# Substitutions in an antibody Fv against a UspA domain protein

The target is a UspA domain-containing protein from Veillonellaceae, possibly just one domain of it.

Target sequence: MLKYKKILVPYDGSDHAKKALLHAIDLAKAGDGTTLYIASVCNMVSAMSNFDQVSIAEGCLTTKLSEDLEEQCKDDLKEAAAMIPEGVAHEELYEVGSPGPVLLNMAEEKGCDLVVMGSRGLGPLKGIFMGSVSSYMVSRSKCPVLIVK

Starting Fv, numbered sequentially along each chain: VH: DVQLQESGPSLVKPSQTLSLTCSVTGDSSSIAVLSWIRKFPGNRLEYMGYVAYNRNTYYNPSLKSRISITRDTSKNQYYLDLNSVTTEDTATYYCANYRLDYWGQGTLVTVSA VL: DIVLTQSPATLSVTPGNSVSLSCRASQSVRSRLHWYQQKSHESPRLLIKYVRQRASGIPSRFSGSGSGTDFTLSINSVETEDFGMYFCQQSRDEPVTFGGGTKLEIK

The two are predicted to dock like this:
């Protein structure tokens, strides 16, 4: 029976991400010495859609938005940590940037041997069975990817 | 979709324990942390504390040993117990998620002799 | 505890005019400052999170600004449904705390 030692768990606060985290916790409980790497990646491009183009072009909004997104990432990770039972090893990771490439890099840098993630993130559309980040991870990850519906 | 609903007595006598229930319906996996907040007459809001999915708790130091927040996983219910109440505990009590972006309807509890 | 001071306590405005509500923190909350609206007999409703991000479904006439200790909620062209209480809330330190509120009322 394969046992995973280092599991990357992308988390954005969505219901799908919470379900994925619960599955990763179950895997960590069944493992021996398994560490969960809870990763929050705040996408600057998606956030910019809520602001006018002049402010974005001047650069001052992007600095303020990056700071705000960092705080939001930290809050997402605090929420995720509240779901993790005592005795399950975990580490929180955060970065502002493009989710797919950042998550691949995090998995490689930590030596993760599994990625457990939701099929979709915070996106509004119900008809889409997989979001762009999960599709990217499935196509590009060097280790197994478990998609939780 | 998740819905939060507070229930319990609307009147409690001084020195008694105020006991409230928050029932969660819908997708309960959406609740990582369940918080209790109260609003006093005069519109002052006070964060009371939380219980997390992992059963860790946080209590506002202002309430110290008077407060207990618990959960029953089999019923998707969360409980607030506030001991030794006084008339100063008269407030509308709300349950809410971690982010405080989903709130119950609130329940008014009057503490009166 | 981080104390949030809101001013003014009451703001009377004619619909169509614009207003600004102030929230000042006793120490820096960085960007962990949020705004809520509460109408009579309703639960608080999240308007703005992390200083300036509108919550889902919030009209664009609501905007937020500020940093550190000084924050502003702006409502452009107040509508009749906007009257009620407005609270700021910080999530930097536990316990999270709320401001004392600003009542927005018709002039």
């Amino acid at each position: 029976m394969l046992k995973y030692k280092k599991i990357l768990v992308p988390y954005d606060g969505s219901d799908h991400a919470k379900k994925a985290l619960l599955h990763a916790i179950d895997l960590a409980k069944a493992g021996d010495g398994t560490t969960l790497y809870i990763a929050s990646v705040c996408n600057m491009v998606s956030a910019m859609s809520n602001f006018d183009q002049v402010s974005i072009a001047e650069g001052c909004l992007t600095t303020k938005l990056s700071e705000d997104l960092e705080e939001q990432c930290k809050d997402d990770l605090k929420e995720a940590a509240a779901m993790i039972p005592e005795g399950v090893a975990h580490e929180e990771l955060y970065e502002v940037g493009s989710p797919g490439p950042v998550l691949l890099n995090m998995a490689e840098e930590k030596g993760c041997d599994l990625v457990v993630m939701g099929s979709r993130g915070l996106g509004p559309l119900k008809g889409i069975f997989m979001g762009s980040v999960s599709s990217y991870m499935v196509s590009r990850s060097k280790c197994p990817v478990l998609i939780v519906k | 979709d998740v819905q939060l609903q507070e229930s319990g007595p609307s009147l409690v006598k001084p020195s008694q324990t105020l006991s409230l229930t928050c029932s969660v319906t819908g997708d309960s996996s959406s609740i990582a942390v369940l918080s209790w907040i109260r609003k006093f007459p005069g519109n002052r809001l006070e964060y009371m504390g939380y219980v997390a999915y992992n059963r860790n708790t946080y209590y506002n130091p202002s309430l110290k040993s008077r407060i207990s927040i618990t959960r029953d996983t089999s019923k998707n219910q969360y409980y607030l117990d506030l001991n030794s109440v006084t008339t100063e505990d008269t407030a509308t009590y709300y349950c809410a998620n971690y982010r405080l972006d989903y709130w119950g309807q609130g329940t008014l509890v009057t503490v009166s002799a | 505890d981080i104390v949030l001071t809101q001013s003014p306590a009451t703001l009377s405005v004619t619909p169509g005019n614009s207003v600004s509500l102030s929230c000042r923190a006793s120490q820096s909350v960085r960007s962990r400052l949020h705004w809520y609206q509460q109408k009579s007999h309703e639960s608080p409703r999240l308007l703005i999170k992390y200083v300036r991000q509108r919550a889902s479904g919030i009209p664009s006439r609501f905007s937020g600004s500020g940093s550190g200790t000084d924050f502003t909620l702006s409502i452009n062209s107040v509508e009749t449904e906007d009257f009620g209480m407005y609270f700021c809330q910080q999530s930097r330190d536990e316990p999270v705390t709320f401001g004392g509120g600003t009542k927005l009322e018709i002039k």

Every structure and binding effect described here is a computed prediction, not a measurement.

## Candidate 1

Q: Light Q53 in CDR-L2 hydrogen-bonds to target Q72, while light V96 in CDR-L3 makes no lasting contact. Which is predicted to bind more tightly, light Q53→R + V96→L or the starting template?

A: The variant, which becomes the template. R53 keeps the hydrogen bond and also lies against target A47, L65 and L69, and light R54 gains a backbone hydrogen bond to target N50. Arginine's long stem may cover that nonpolar patch. L96 stays off the target, but neither substitution is tested alone.

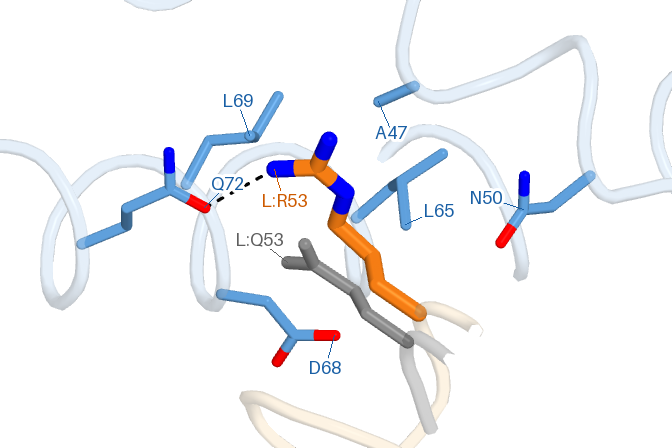
Light Q53→R with target A47, L65, L69 and Q72; close-ups show old side chains gray, new ones orange and target residues blue. Dashes in these pictures mark polar contacts in a single prediction; the discussion ignores those that don't recur across predictions.

## Candidate 2

Q: Heavy Y98 in CDR-H3 rests on target D75, K78 and E79. Does Y98→L cost any predicted binding?

A: No, binding holds, and without a gain the template stays. Leucine touches only E79, so the ring's wider reach seems dispensable.

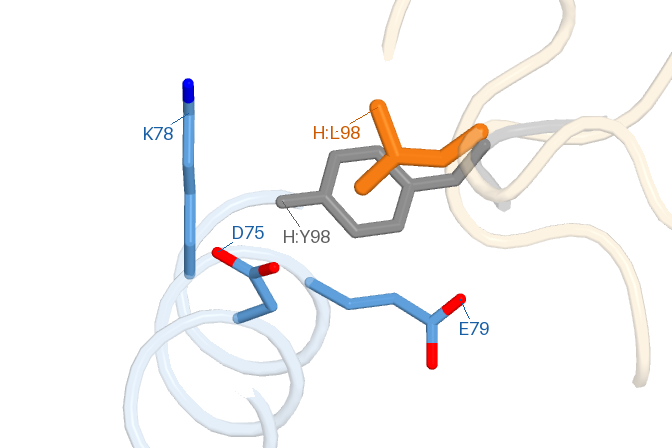
Heavy Y98→L with target D75, K78 and E79.

## Candidate 3

Q: Light S31 in CDR-L1 hydrogen-bonds to target D68 and touches E71. Light R52 in CDR-L2 forms a salt bridge with D68 and contacts target F51 and K64. Is modelled binding impaired by S31→E + R52→L?

A: No, it is preserved, and the template stands. Light E31 pairs with K64 but sits near the like charges of target E67 and D68. L52 keeps the packing without the salt bridge. Gains and losses may cancel.

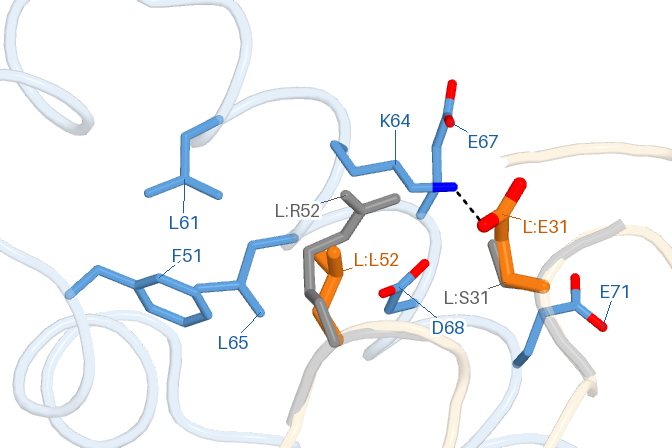
Light S31→E + R52→L with target F51, K64, E67 and D68.

## Candidate 4

Q: In CDR-H1, heavy S29 grazes target D15, and heavy S30 grazes K18, L22 and M83. Heavy Y53 in CDR-H2 rests on L22 and M83. Does S29→K + S30→G + Y53→N leave the target bound more firmly in the model?

A: No, far less firmly. K29 reaches L22 and the G30 backbone hydrogen-bonds to K18, but N53 loses steady contact. Removing the ring from a hydrophobic patch is a plausible cause, though not an isolated one.

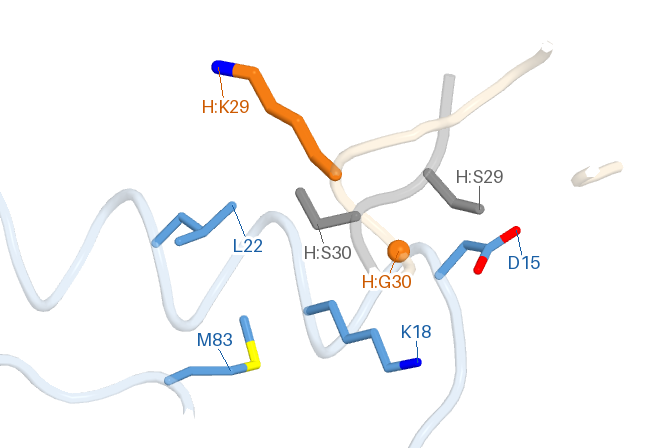
Heavy S29→K + S30→G with target D15, K18, L22 and M83.

## Candidate 5

Q: Heavy Y98 still contacts target D75, K78 and E79. Does Y98→W improve or worsen predicted binding?

A: Neither, so we keep tyrosine. Tryptophan touches K78 and E79 but drops D75. With leucine also neutral, size seems to matter little here.

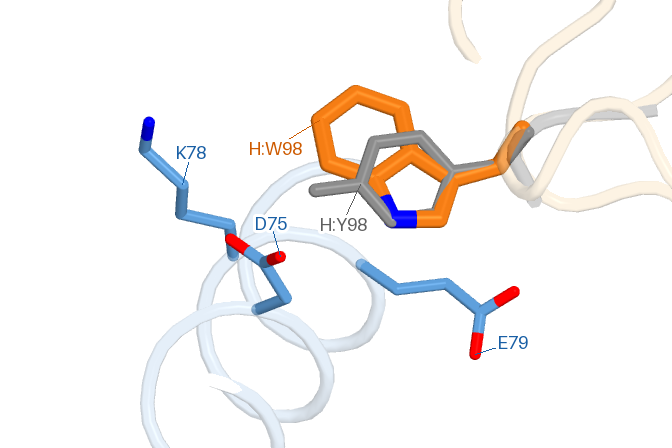
Heavy Y98→W with target D75, K78 and E79.

## Candidate 6

Q: Light R30 in CDR-L1 leans on target E71. Which should bind more tightly in the model, R30→G or the template?

A: The variant, our new template. Glycine hardly touches E71, but the backbones of light S31 and R32 now hydrogen-bond to it. Glycine may let the loop settle against the target helix.

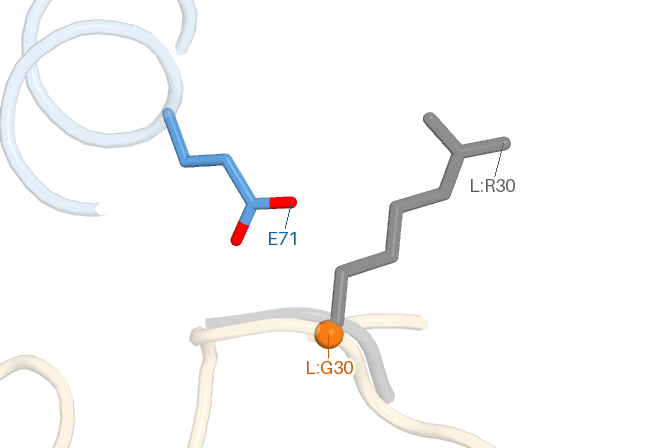
Light R30→G with target E71.

## Candidate 7

Q: Light R52 pairs with target D68 and contacts F51 and the like-charged K64. Does R52→K cost any expected binding?

A: Yes, binding weakens. Lysine retains only the F51 contact, and light S31 loses its hydrogen bond to D68. Charge alone evidently does not suffice. Leucine was tolerated here alongside light E31, so packing across F51 and K64 may matter too.

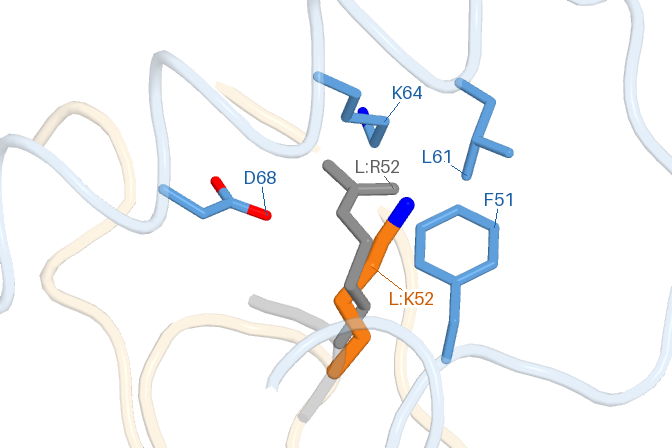
Light R52→K with target F51, K64 and D68.

## Candidate 8

Q: Heavy S30 skims target K18. Heavy Y98 touches target E79 and hydrogen-bonds to the D75 backbone, and heavy R99 in CDR-H3 pairs with target D76. Is predicted binding impaired by S30→Y + Y98→N + R99→K?

A: Not at all; it is enhanced, and all three enter the template. Y30 spreads over target D15, K18, K19 and L22. N98 hydrogen-bonds to E79, K99 bridges D76 and E79, and light E94 pairs with target K78. Broader packing and better polar pairing may both help, but the credit cannot be divided.

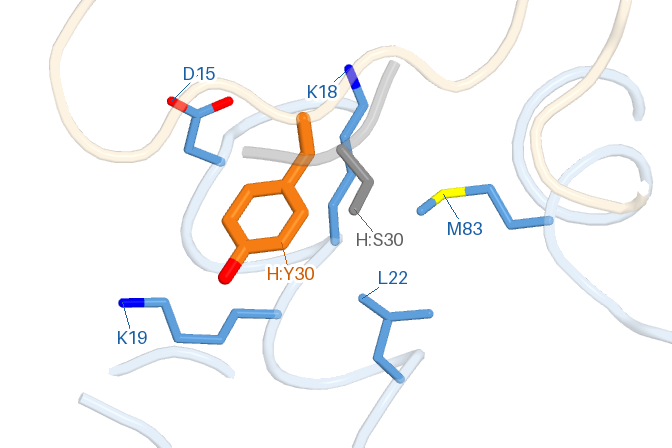
Heavy S30→Y with target D15, K18, K19 and L22.

## Candidate 9

Q: Heavy D27 and S29 in CDR-H1 only brush target D15, while light R32 in CDR-L1 forms salt bridges with target E71 and D75. Is the modelled hold firmer with heavy D27→T + heavy S29→G + light R32→L?

A: No, it is weaker. T27 and G29 make no steady contact, and L32 merely rests on E71. Losing a positive charge between two acidic residues is the likeliest explanation.

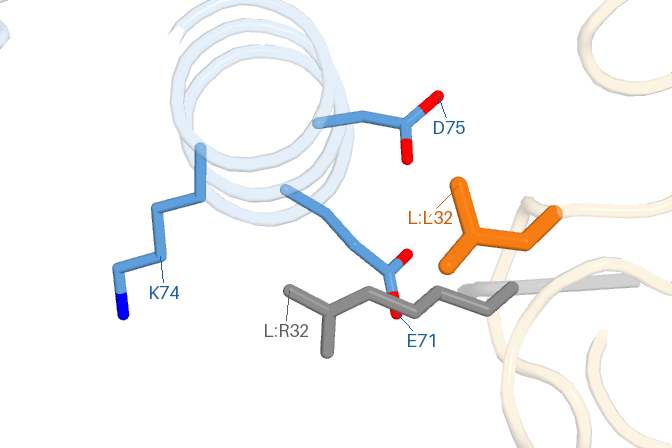
Light R32→L with target E71, K74 and D75.

## Candidate 10

Q: Heavy S28 in CDR-H1 grazes target D15 and K19, and heavy Y53 covers L22 and M83. Light R53 lies on target F51, L65 and L69 and hydrogen-bonds to Q72. Do heavy S28→T + heavy Y53→K + light R53→K improve or worsen computed binding?

A: They worsen it greatly. T28 has no lasting contact, and light K53 only skims Q72. Heavy K53 still touches L22 and M83 but brings a charge to nonpolar surface. Either lysine could be costly.

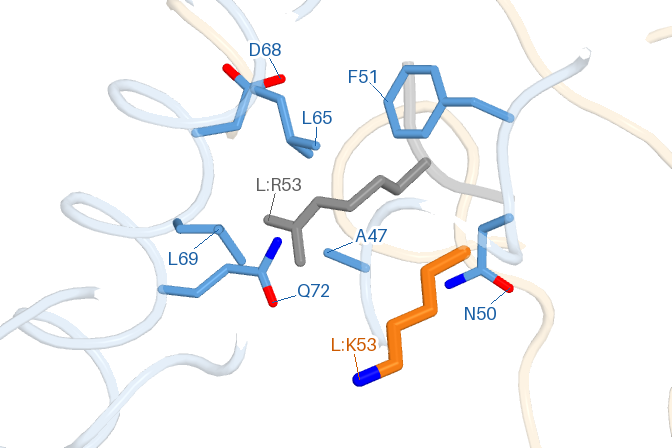
Light R53→K with target F51, L65, L69 and Q72.

## Candidate 11

Q: Heavy N98 hydrogen-bonds to target E79. In CDR-L2, light R52 engages target F51, K64 and D68, and light R54 hydrogen-bonds to N50. Which is predicted to bind more tightly, heavy N98→H + light R52→S + light R54→A or the template?

A: The template, by a wide margin. H98 touches E79 without the hydrogen bond, S52 and A54 lose contact, and light R53 comes off target L65 and L69. The short side chains probably loosen the whole loop's grip.

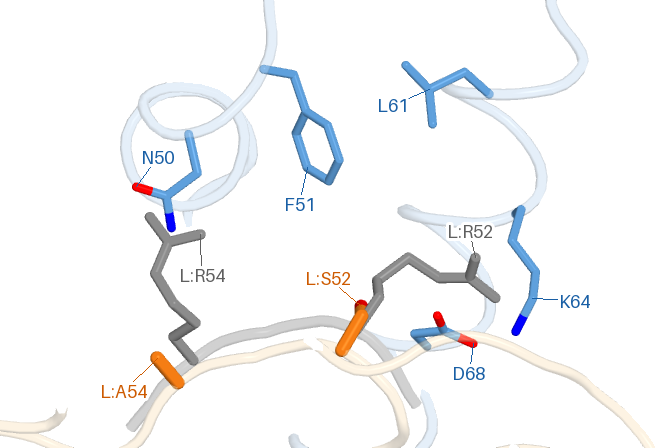
Light R52→S + R54→A with target N50, F51, K64 and D68.

## Candidate 12

Q: Heavy Y53 covers target L22 and M83. Beside it, heavy N54 hydrogen-bonds to the backbone of target A81, A82 and I84, while light R54 holds target N50. Do heavy Y53→R + heavy N54→L + light R54→G cost any predicted binding?

A: Yes, a great deal. The model cannot place this variant reliably, so its contacts are unknown. Leucine lacks the amide that suits exposed backbone at a helix end, but any of the three could contribute.

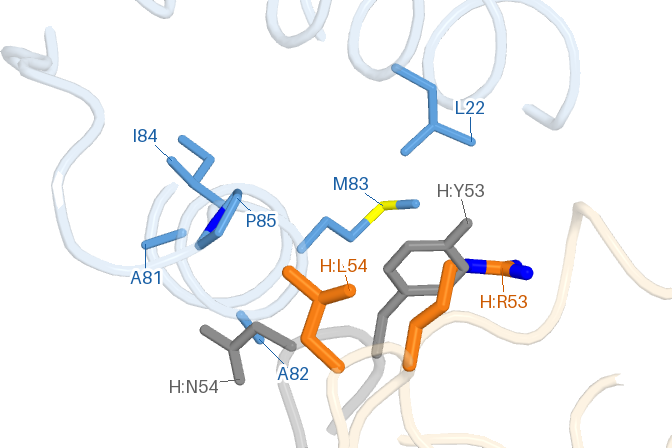
Heavy Y53→R + N54→L, overlaid on the template's pose, with target L22, A81, A82, M83 and I84.

## Candidate 13

Q: Heavy S28 skims target D15 and K19, and heavy Y53 rests on L22 and M83. Is computed binding impaired by S28→Y + Y53→V?

A: Yes, severely. Y28 contacts D15, but V53 scarcely reaches target A82 and M83, and heavy N54 loses its bond to A81. Valine is hydrophobic but may be too short. Every candidate replacing heavy Y53 fares far worse, though each carries other substitutions.

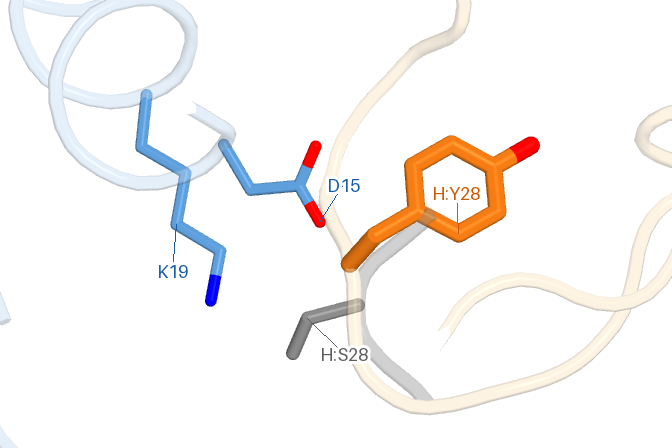
Heavy S28→Y with target D15 and K19.

## Candidate 14

Q: Light G30 grazes target E71, and light S91 in CDR-L3 grazes D75. Light Y50 in CDR-L2 touches target Q72 and hydrogen-bonds to D75. Is the target predicted to be held more firmly after G30→L + Y50→F + S91→D?

A: No, less firmly. L30 makes no steady contact, and the light S31 backbone releases E71. F50 keeps only Q72, while D91 puts a negative charge near D75. The lost hydrogen bonds and the repulsion could each hurt.

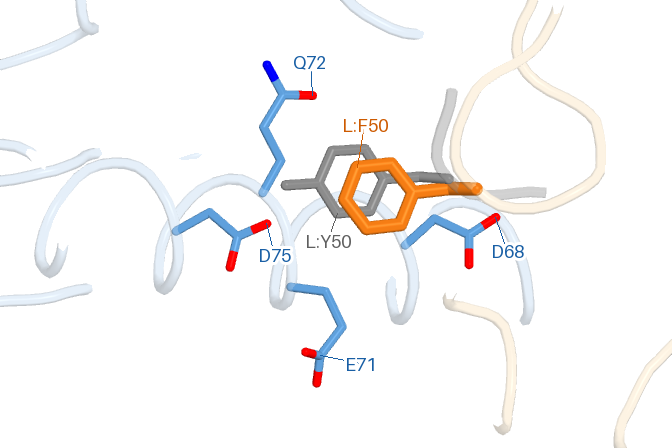
Light Y50→F with target Q72 and D75.

## Candidate 15

Q: Heavy S28 lightly touches target D15 and K19, and light Y50 engages Q72 and D75. Do heavy S28→T + light Y50→H improve or worsen modelled binding?

A: They worsen it sharply. Yet T28 hydrogen-bonds to D15, and H50 keeps the Q72 contact and the D75 hydrogen bond. Light S31, R32 and R53 lose some contact, but the size of the drop is not well explained.

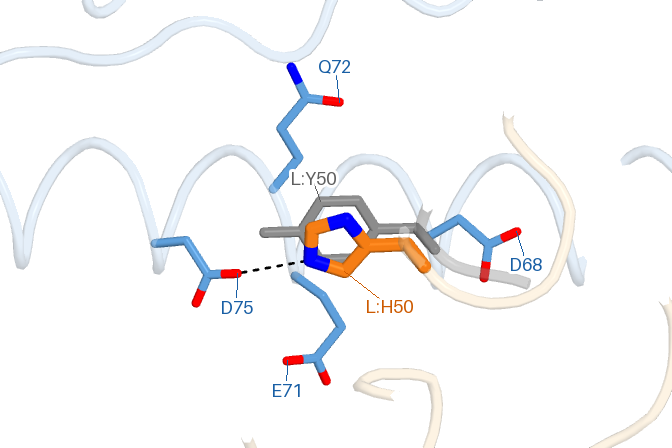
Light Y50→H with target Q72 and D75.

## Candidate 16

Q: Light S31 hydrogen-bonds to target D68 and, through its backbone, to E71. Which has the tighter predicted binding, S31→Y or the template?

A: The template. Tyrosine hydrogen-bonds to target E67 instead of D68 and packs more widely, but light R53 leaves target L65 and light R54 loses its hydrogen bonds to N50. The ring may nudge CDR-L2 away.

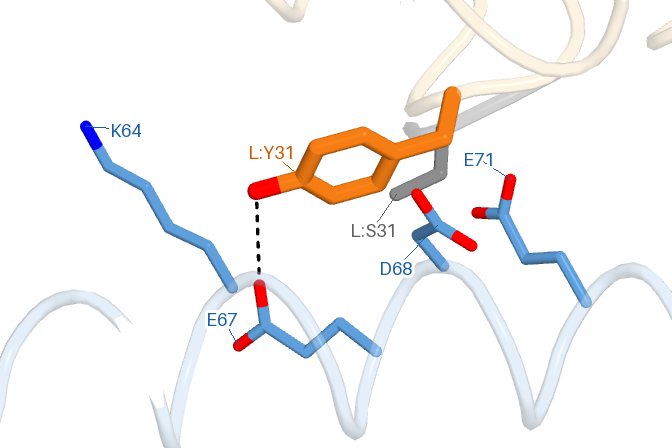
Light S31→Y with target E67, D68 and E71.

## The resulting design

Candidate 8 is the best overall, predicted to bind far better than the starting Fv. It carries heavy S30→Y + Y98→N + R99→K and light R30→G + Q53→R + V96→L.

Final sequence: VH: DVQLQESGPSLVKPSQTLSLTCSVTGDSSYIAVLSWIRKFPGNRLEYMGYVAYNRNTYYNPSLKSRISITRDTSKNQYYLDLNSVTTEDTATYYCANNKLDYWGQGTLVTVSA VL: DIVLTQSPATLSVTPGNSVSLSCRASQSVGSRLHWYQQKSHESPRLLIKYVRRRASGIPSRFSGSGSGTDFTLSINSVETEDFGMYFCQQSRDEPLTFGGGTKLEIK

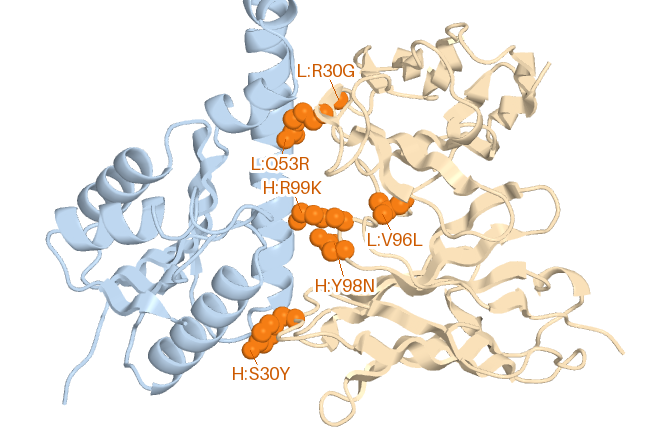
The final complex, with the target pale blue, the Fv pale orange and side chains that differ from the start as orange spheres.

## What the predictions favor

Along the target's acidic helix, the predictions favor positive side chains: light R52 at D68, light R32 at E71 and D75, and heavy K99 at D76 and E79. Light Y50 adds a hydrogen bond to D75, and light E94 pairs with target K78. Arginines at light 52 to 54 also supply reach, covering target N50, F51, L65 and L69. Small residues suit light 30 and 31, whereas heavy 98 tolerates several side chains.

Near target L22 and M83, the predictions favor tyrosines at heavy 30 and 53, with the amide of heavy N54 meeting the target backbone.

The clearest things to avoid are lysine at light 52 and tyrosine at light 31, each tested alone. Combined substitutions also argue against replacing heavy S28, heavy Y53 or light Y50, shortening the CDR-L2 arginines, removing the charge of light R32, or placing an acid beside target D75.